The target is an acyl carrier protein from Eubacteriales: MIDKLKTILTEYVDIDPETITEDTNIRSDLGLNSLELVNIAVAVENTFDVEIPDREISRIETVKDVIDVLTEYIDEE

The starting design is a 93-residue helical minibinder: SNKKYQKDVDKFEKYAKKKDFKKMMKIVKKAKKEHRKIKKKIKNGDSEVSEEELEDLKEYLRDLFSLMAKYFGDDGSEEVISIAINIKRMIAN

The predicted pose of the binder on its target:
Amino acid sequence: MIDKLKTILTEYVDIDPETITEDTNIRSDLGLNSLELVNIAVAVENTFDVEIPDREISRIETVKDVIDVLTEYIDEE
Amino acid sequence: SNKKYQKDVDKFEKYAKKKDFKKMMKIVKKAKKEHRKIKKKIKNGDSEVSEEELEDLKEYLRDLFSLMAKYFGDDGSEEVISIAINIKRMIAN
């Protein structure tokens, strides 16, 4: 899961994926604005074949938050 | 490129300037209904005209997303996120 997330993130940020951890803050550590986060969120949804509620997306801060949301919605089928 | 949507682009920008998120979302929901109709036509094998209609709608949606970036690029509010992600989901699908 985290390796796919790193791949998606590095399409939007020129950074070594090995520097990305669960504690990485997506906005402040990666310098992404809100619409770049929307682009990433849709890429994540399509990669993992899920739809994440809009309010959960607005609350995501770290890579850990993304993993936790994905774990919750991927296992629901 | 399609004059069918130019009035809605103009309205969306007007509402963006006023921060009228409810009316902006109403425009997005109208586009969502049309996106679903076009996708249904494509699924039913009505392919060449329906693919052109889909691309025209996506150009319109890209215009709306560009307006989101222009007026709300650094705005992390739930309203902005909700409008932007609904537009982007249609562009991506």

The site on the target is mostly helical. It offers a hydrophobic patch made of L35, V38, A41, V42 and I57, along with polar N33, S34, N39 and S58, acidic E45 and D54, and basic R55. The binder meets it mainly with helix 4, helped by F65 on helix 3 and the loop between those helices.

Each round mutates the best design so far, the incumbent. All structures and outcomes here come from comparing computed predictions, and none is measured.

Round 1 tries I85L on binder helix 4. Per the model, it probably enhances recognition of the target. Isoleucine rests against the target's V38, V42 and I57, while leucine keeps V38 and I57 and trades V42 for D54. The two side chains are the same size, but leucine branches farther from the backbone and generally suits helices better, which may give an easier fit. I85L is carried forward.

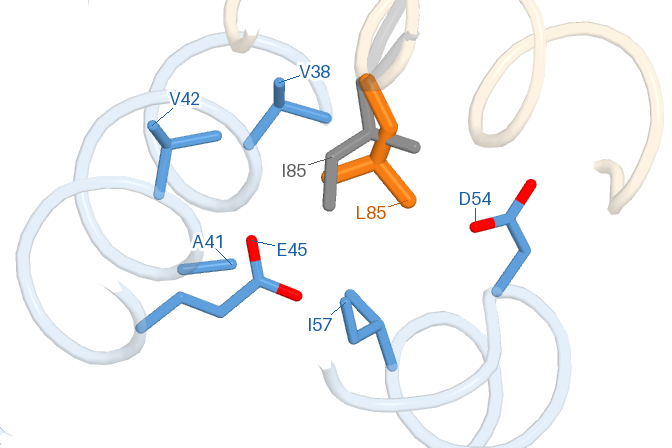
I85L, with the old side chain in gray, the new one in orange, and target residues including V38, V42, D54 and I57 in blue. Each close-up shows one of several predicted models, with close polar atoms joined by dashes; the text follows the consensus of the predictions, so the two can differ.

Round 2 brings K39L/E78P. In simulations of the complex, this variant is predicted to bind about as favorably as the incumbent. Binder position 39, on helix 2, has no stable contact either way. On helix 4, E78 only grazes the target's R55 and S58, and proline grazes S58, so there seems little to lose. Neither mutation is kept.

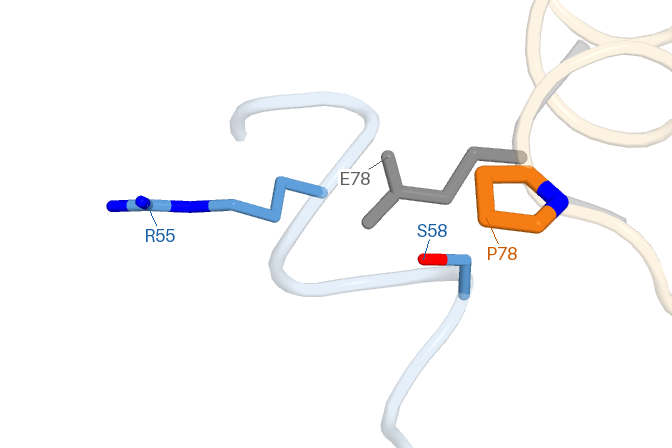
E78P beside the target's R55 and S58.

Under I81N, in round 3, predicted binding is worse. On helix 4, isoleucine's packing against the target's S58 gives way to a hydrogen bond with that residue. Elsewhere, binder D75 loses its backbone hydrogen bond to target S34, and binder S82 stops packing against target D54. The new polar contact apparently cannot make up for a less settled interface, so I81 stays.

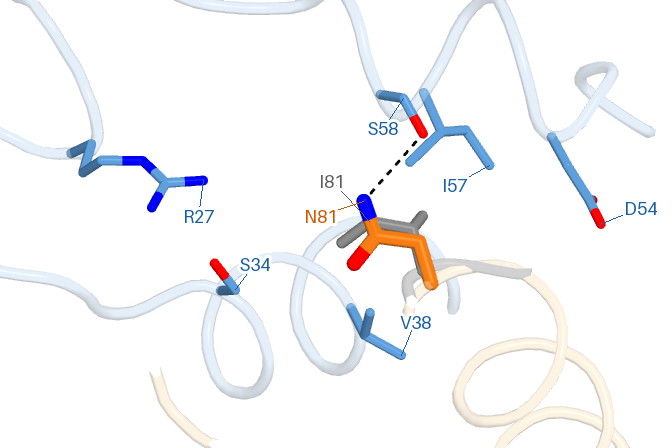
I81N among target residues including S34, V38, I57 and S58.

Round 4 pairs F72N/L85I, and the modelled interaction is undermined. Binder helix 3 loses the light touch of F72 on the target's L35, while position 85 returns to its original contacts. Undoing round 1 could explain the decline by itself, which leaves the effect of F72N uncertain. The pair is dropped.

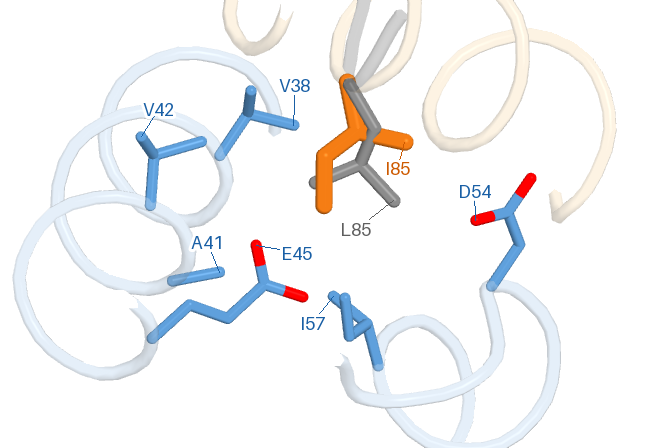
L85I with target residues including V38, V42, D54 and I57.

Round 5 tests R89D, which, per the model, probably impairs recognition severely. From helix 4, arginine forms salt bridges with the target's E45 and D54 and a hydrogen bond to the backbone of its I52. With aspartate, the binder cannot be placed reliably. A negative charge facing two acidic residues is a likely cause, and R89 is retained.

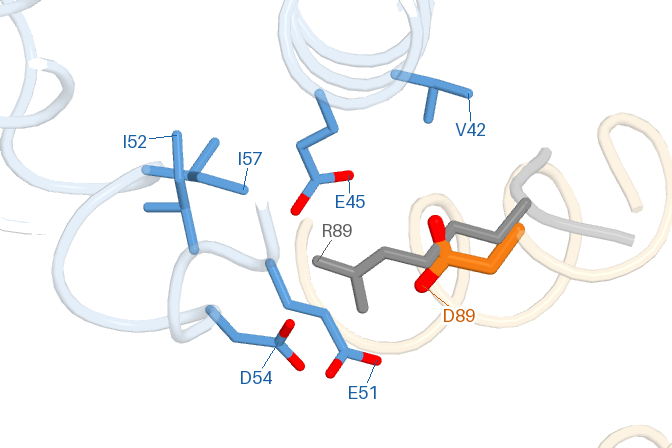
R89D with target residues including E45, E51, I52 and D54.

In round 6, the E78Y/K88Q variant is predicted to bind more favorably than the incumbent. Both positions are on helix 4. Where glutamate only skimmed the surface, Y78 lies against the target's D54 and R55. Q88 keeps lysine's packing with target V38, N39 and V42 but lacks its hydrogen bond to N39. The broad aromatic ring is a plausible source of the gain, though the two effects are not separated here. Both mutations join the incumbent.

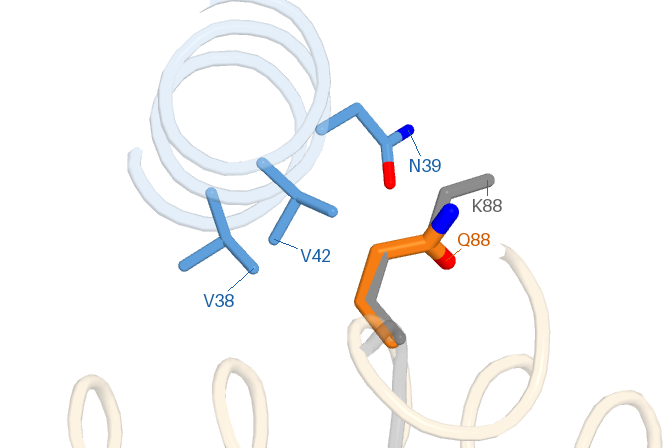
K88Q against the target's V38, N39 and V42.

Under R89K, in round 7, computed binding is far worse. Lysine keeps the salt bridge to the target's E45 but loses the one to D54, the hydrogen bond to I52 and the packing against V42. Positive charge alone seems insufficient: arginine's longer reach and forked tip can engage several partners at once. The incumbent stands.

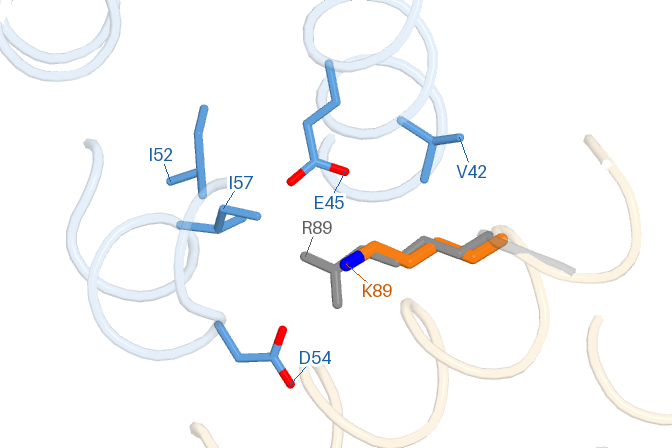
R89K near the target's V42, E45, I52 and D54.

Round 8 introduces S82L, and the predicted interaction is badly undermined. This helix 4 serine both touches the target's D54 and hydrogen-bonds to it. Leucine keeps only the touch, and binder Y78 comes away from target D54 and R55. A bulky, greasy group probably suits the carboxylate poorly and may crowd the tyrosine one turn away. Serine stays.

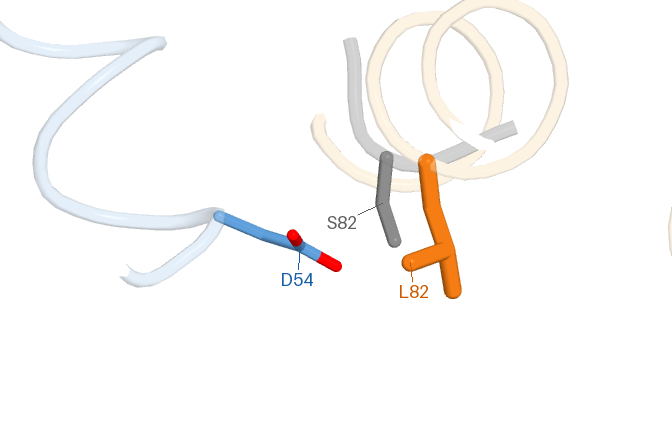
S82L next to the target's D54.

Round 9 combines A84M/L85N on helix 4. Per the model, the pair probably does great harm to recognition. In the incumbent, A84 sits against the target's V38, and L85 against V38, D54 and I57. The variant has no dependable bound arrangement to inspect. Methionine may be too large, asparagine too polar, or both, and neither is kept.

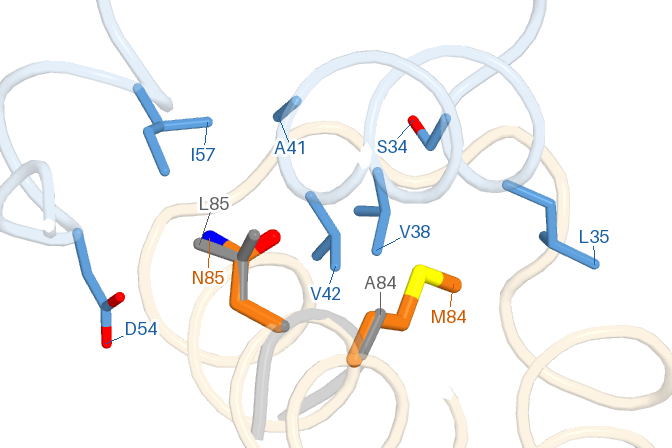
A84M/L85N with target residues including L35, V38, D54 and I57.

In round 10, the G73S/R89A variant is computed to bind far less favorably than the incumbent. In the binder's loop, serine preserves glycine's backbone-to-backbone hydrogen bond with target S34. Alanine at 89 gives up all of arginine's polar contacts and scarcely reaches target V42. That makes R89A the likelier cause, although it is not tested alone. Both are discarded.

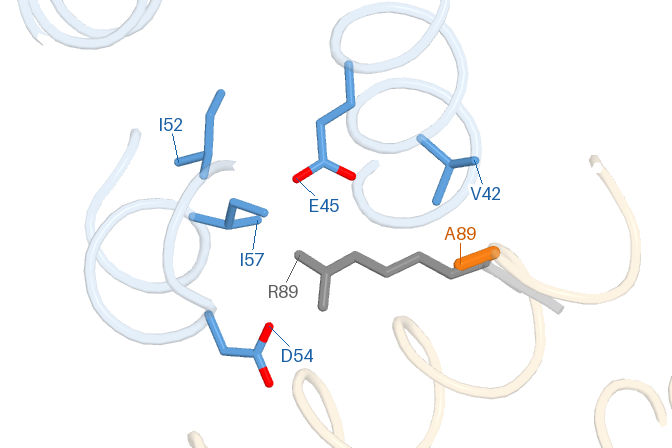
R89A near the target's V42, E45, I52 and D54.

Under L85M/R89L, in round 11, binding is expected to be far worse. Methionine adds the target's A41 and V42 to leucine's contacts. Binder G76 also gains a backbone hydrogen bond to target S34, and binder I81 reaches target I57. At 89, however, leucine retains only the packing against V42. The additions apparently cannot replace arginine's polar network, and the incumbent holds.

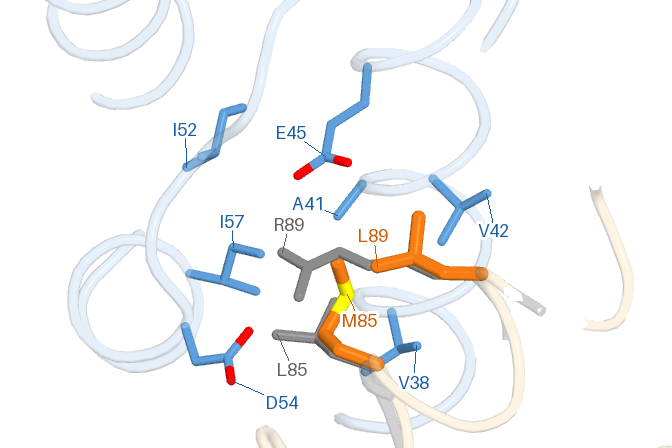
L85M/R89L with target residues including V38, A41, V42, E45 and D54.

Round 12 makes the loop mutation G73Q, and the modelled interaction is reinforced. The backbone hydrogen bond with the target's S34 survives, while the new side chain rests against target N33 and hydrogen-bonds to it. Glutamine's length and amide tip probably let it reach a partner that neither glycine nor the serine of round 10 engages. G73Q is carried forward.

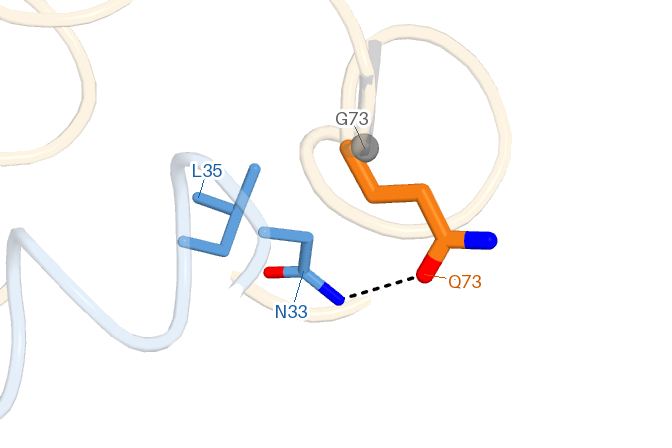
G73Q beside the target's N33 and L35.

Round 13 tries A69G on helix 3. Per the model, it probably leaves recognition about where it was. Alanine and glycine both merely brush the target's L35, suggesting that the methyl group contributes little. The incumbent keeps alanine.

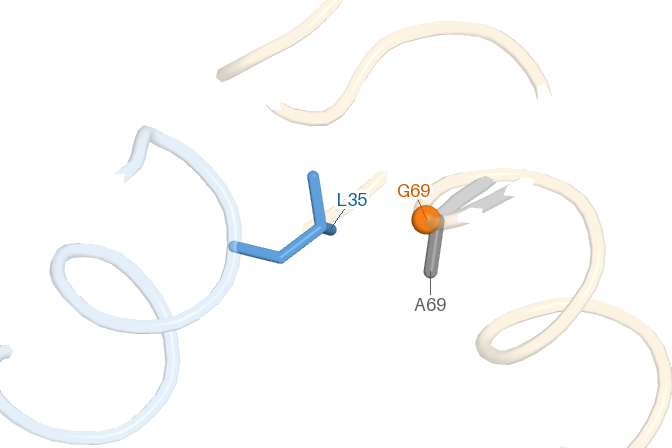
A69G near the target's L35.

In round 14, the A92S variant is predicted to bind about as favorably as the incumbent. Near the end of helix 4, either residue makes only glancing contact with the target's V42 and N46. The added hydroxyl finds no steady partner on the target, and the mutation is not adopted.

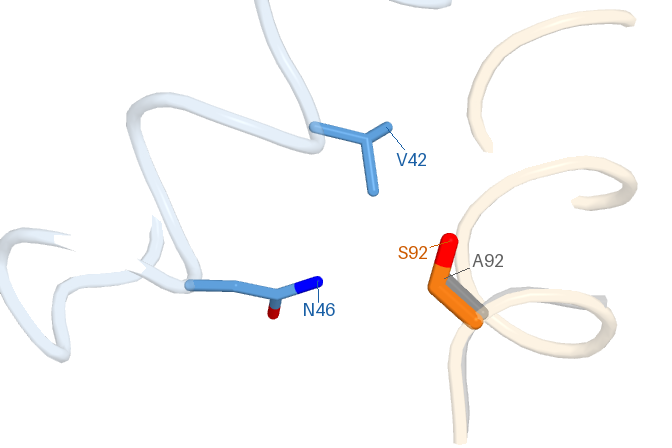
A92S near the target's V42 and N46.

Under R36K, in round 15, predicted binding is essentially unaffected. This helix 2 position has no lasting contact with the target before or after, which probably explains why a swap so costly at position 89 passes unnoticed here. The binder keeps R36.

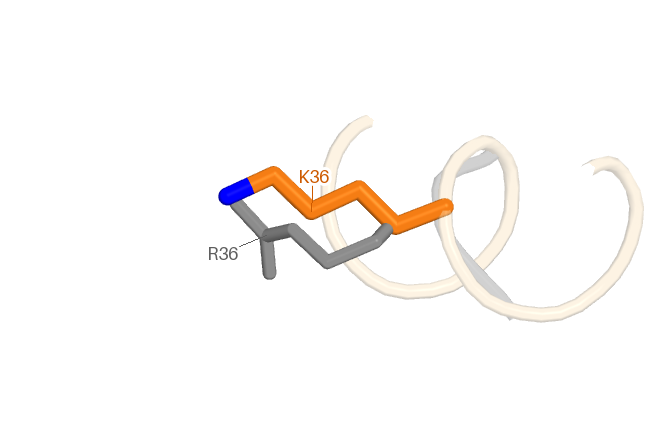
R36K, with no target residue close enough to draw.

Round 16 tests V9I on helix 1, and the computed interaction is largely undisturbed. The side chain grows slightly and stays hydrophobic, but neither version engages the target. Valine remains.

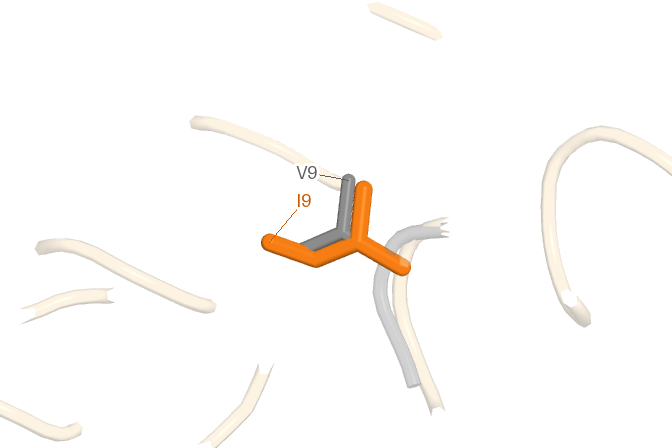
V9I, with no target residue in drawing range.

Round 17 brings K43E, which the model suggests leaves recognition more or less intact. The charge reverses, but on a part of binder helix 2 where neither residue makes steady contact with the target. The incumbent is unchanged.

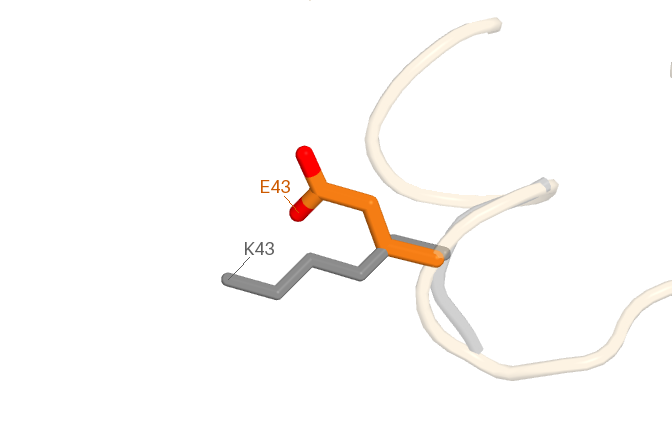
K43E, with no target residue near enough to show.

In round 18, the Q73G/Y78E variant is predicted to bind less favorably than the incumbent. Glycine loses the hydrogen bonds to the target's N33 and S34, and glutamate settles against target S58 instead of D54 and R55. Binder G76 gains a backbone hydrogen bond to target S34, while binder I81 leaves target V38. The decline agrees with rounds 6 and 12, but does not isolate the tyrosine's contribution. Q73 and Y78 stay.

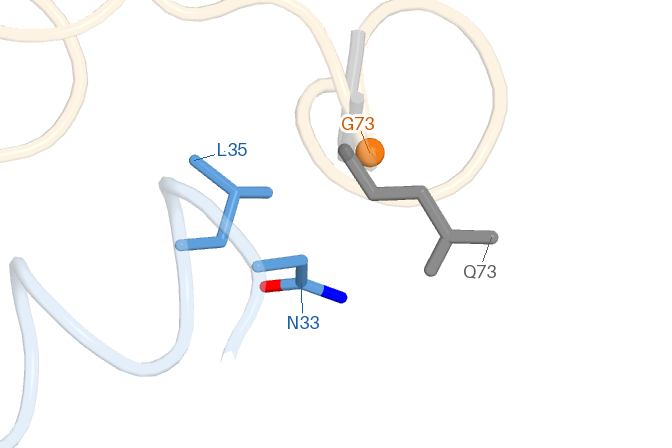
Q73G beside the target's N33 and L35.

Under N93Q, in round 19, modelled binding is about the same. The binder's C-terminal asparagine only grazes the target's N46, and glutamine makes no consistent contact, so that touch appears dispensable. The mutation is not kept.

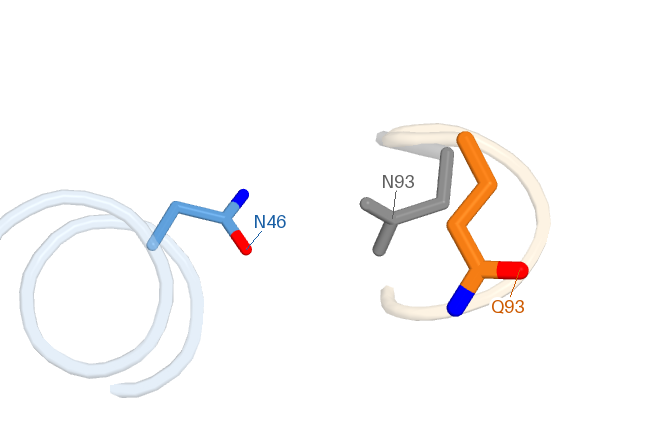
N93Q near the target's N46.

The best design overall is the incumbent from round 12, which carries G73Q/E78Y/I85L/K88Q and is predicted to bind far more favorably than the start, with a confidently modelled interface.

Its sequence is: SNKKYQKDVDKFEKYAKKKDFKKMMKIVKKAKKEHRKIKKKIKNGDSEVSEEELEDLKEYLRDLFSLMAKYFQDDGSYEVISIALNIQRMIAN

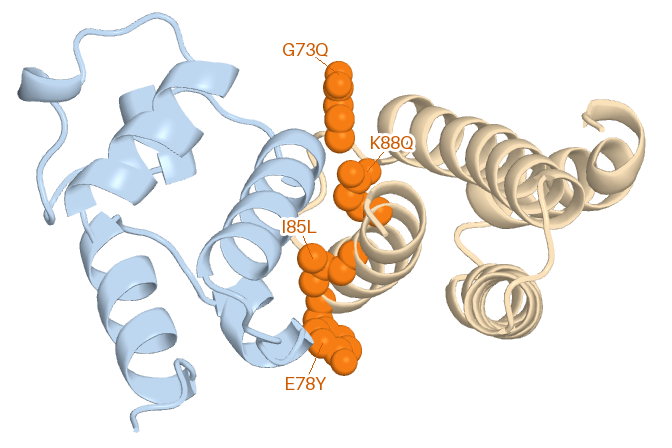
The whole final complex, with the target in pale blue, the binder in pale orange, and side chains that differ from the start as orange spheres.

Against this target, the predictions most clearly favor arginine at binder position 89, where it bridges the target's E45 and D54 and bonds to the backbone of I52. Every variant without it is predicted to fare far worse, even the one with lysine. The target's D54 also takes hydrogen bonds from binder S82 and N86. Small, polar serine is strongly preferred to leucine at 82, while N86 goes untested.

Across the hydrophobic patch, the favored binder offers leucine rather than isoleucine at 85, isoleucine at 81 and a small alanine at 84, with F65 and M68 covering the target's L35. Around that core, the predictions favor glutamine at 73 to reach target N33. They also favor, as a pair, an aromatic tyrosine at 78 against target D54 and R55 and a glutamine at 88 against target V38, N39 and V42.

The predictions argue against replacing R89, putting greasy bulk at 82, or placing polar asparagine at 81, and against combining a larger residue at 84 with a polar one at 85. Extra hydrophobic contact does not appear to compensate for lost salt bridges, and the mutations tried on helices 1 and 2 or at the binder's C-terminus offer no clear predicted gain.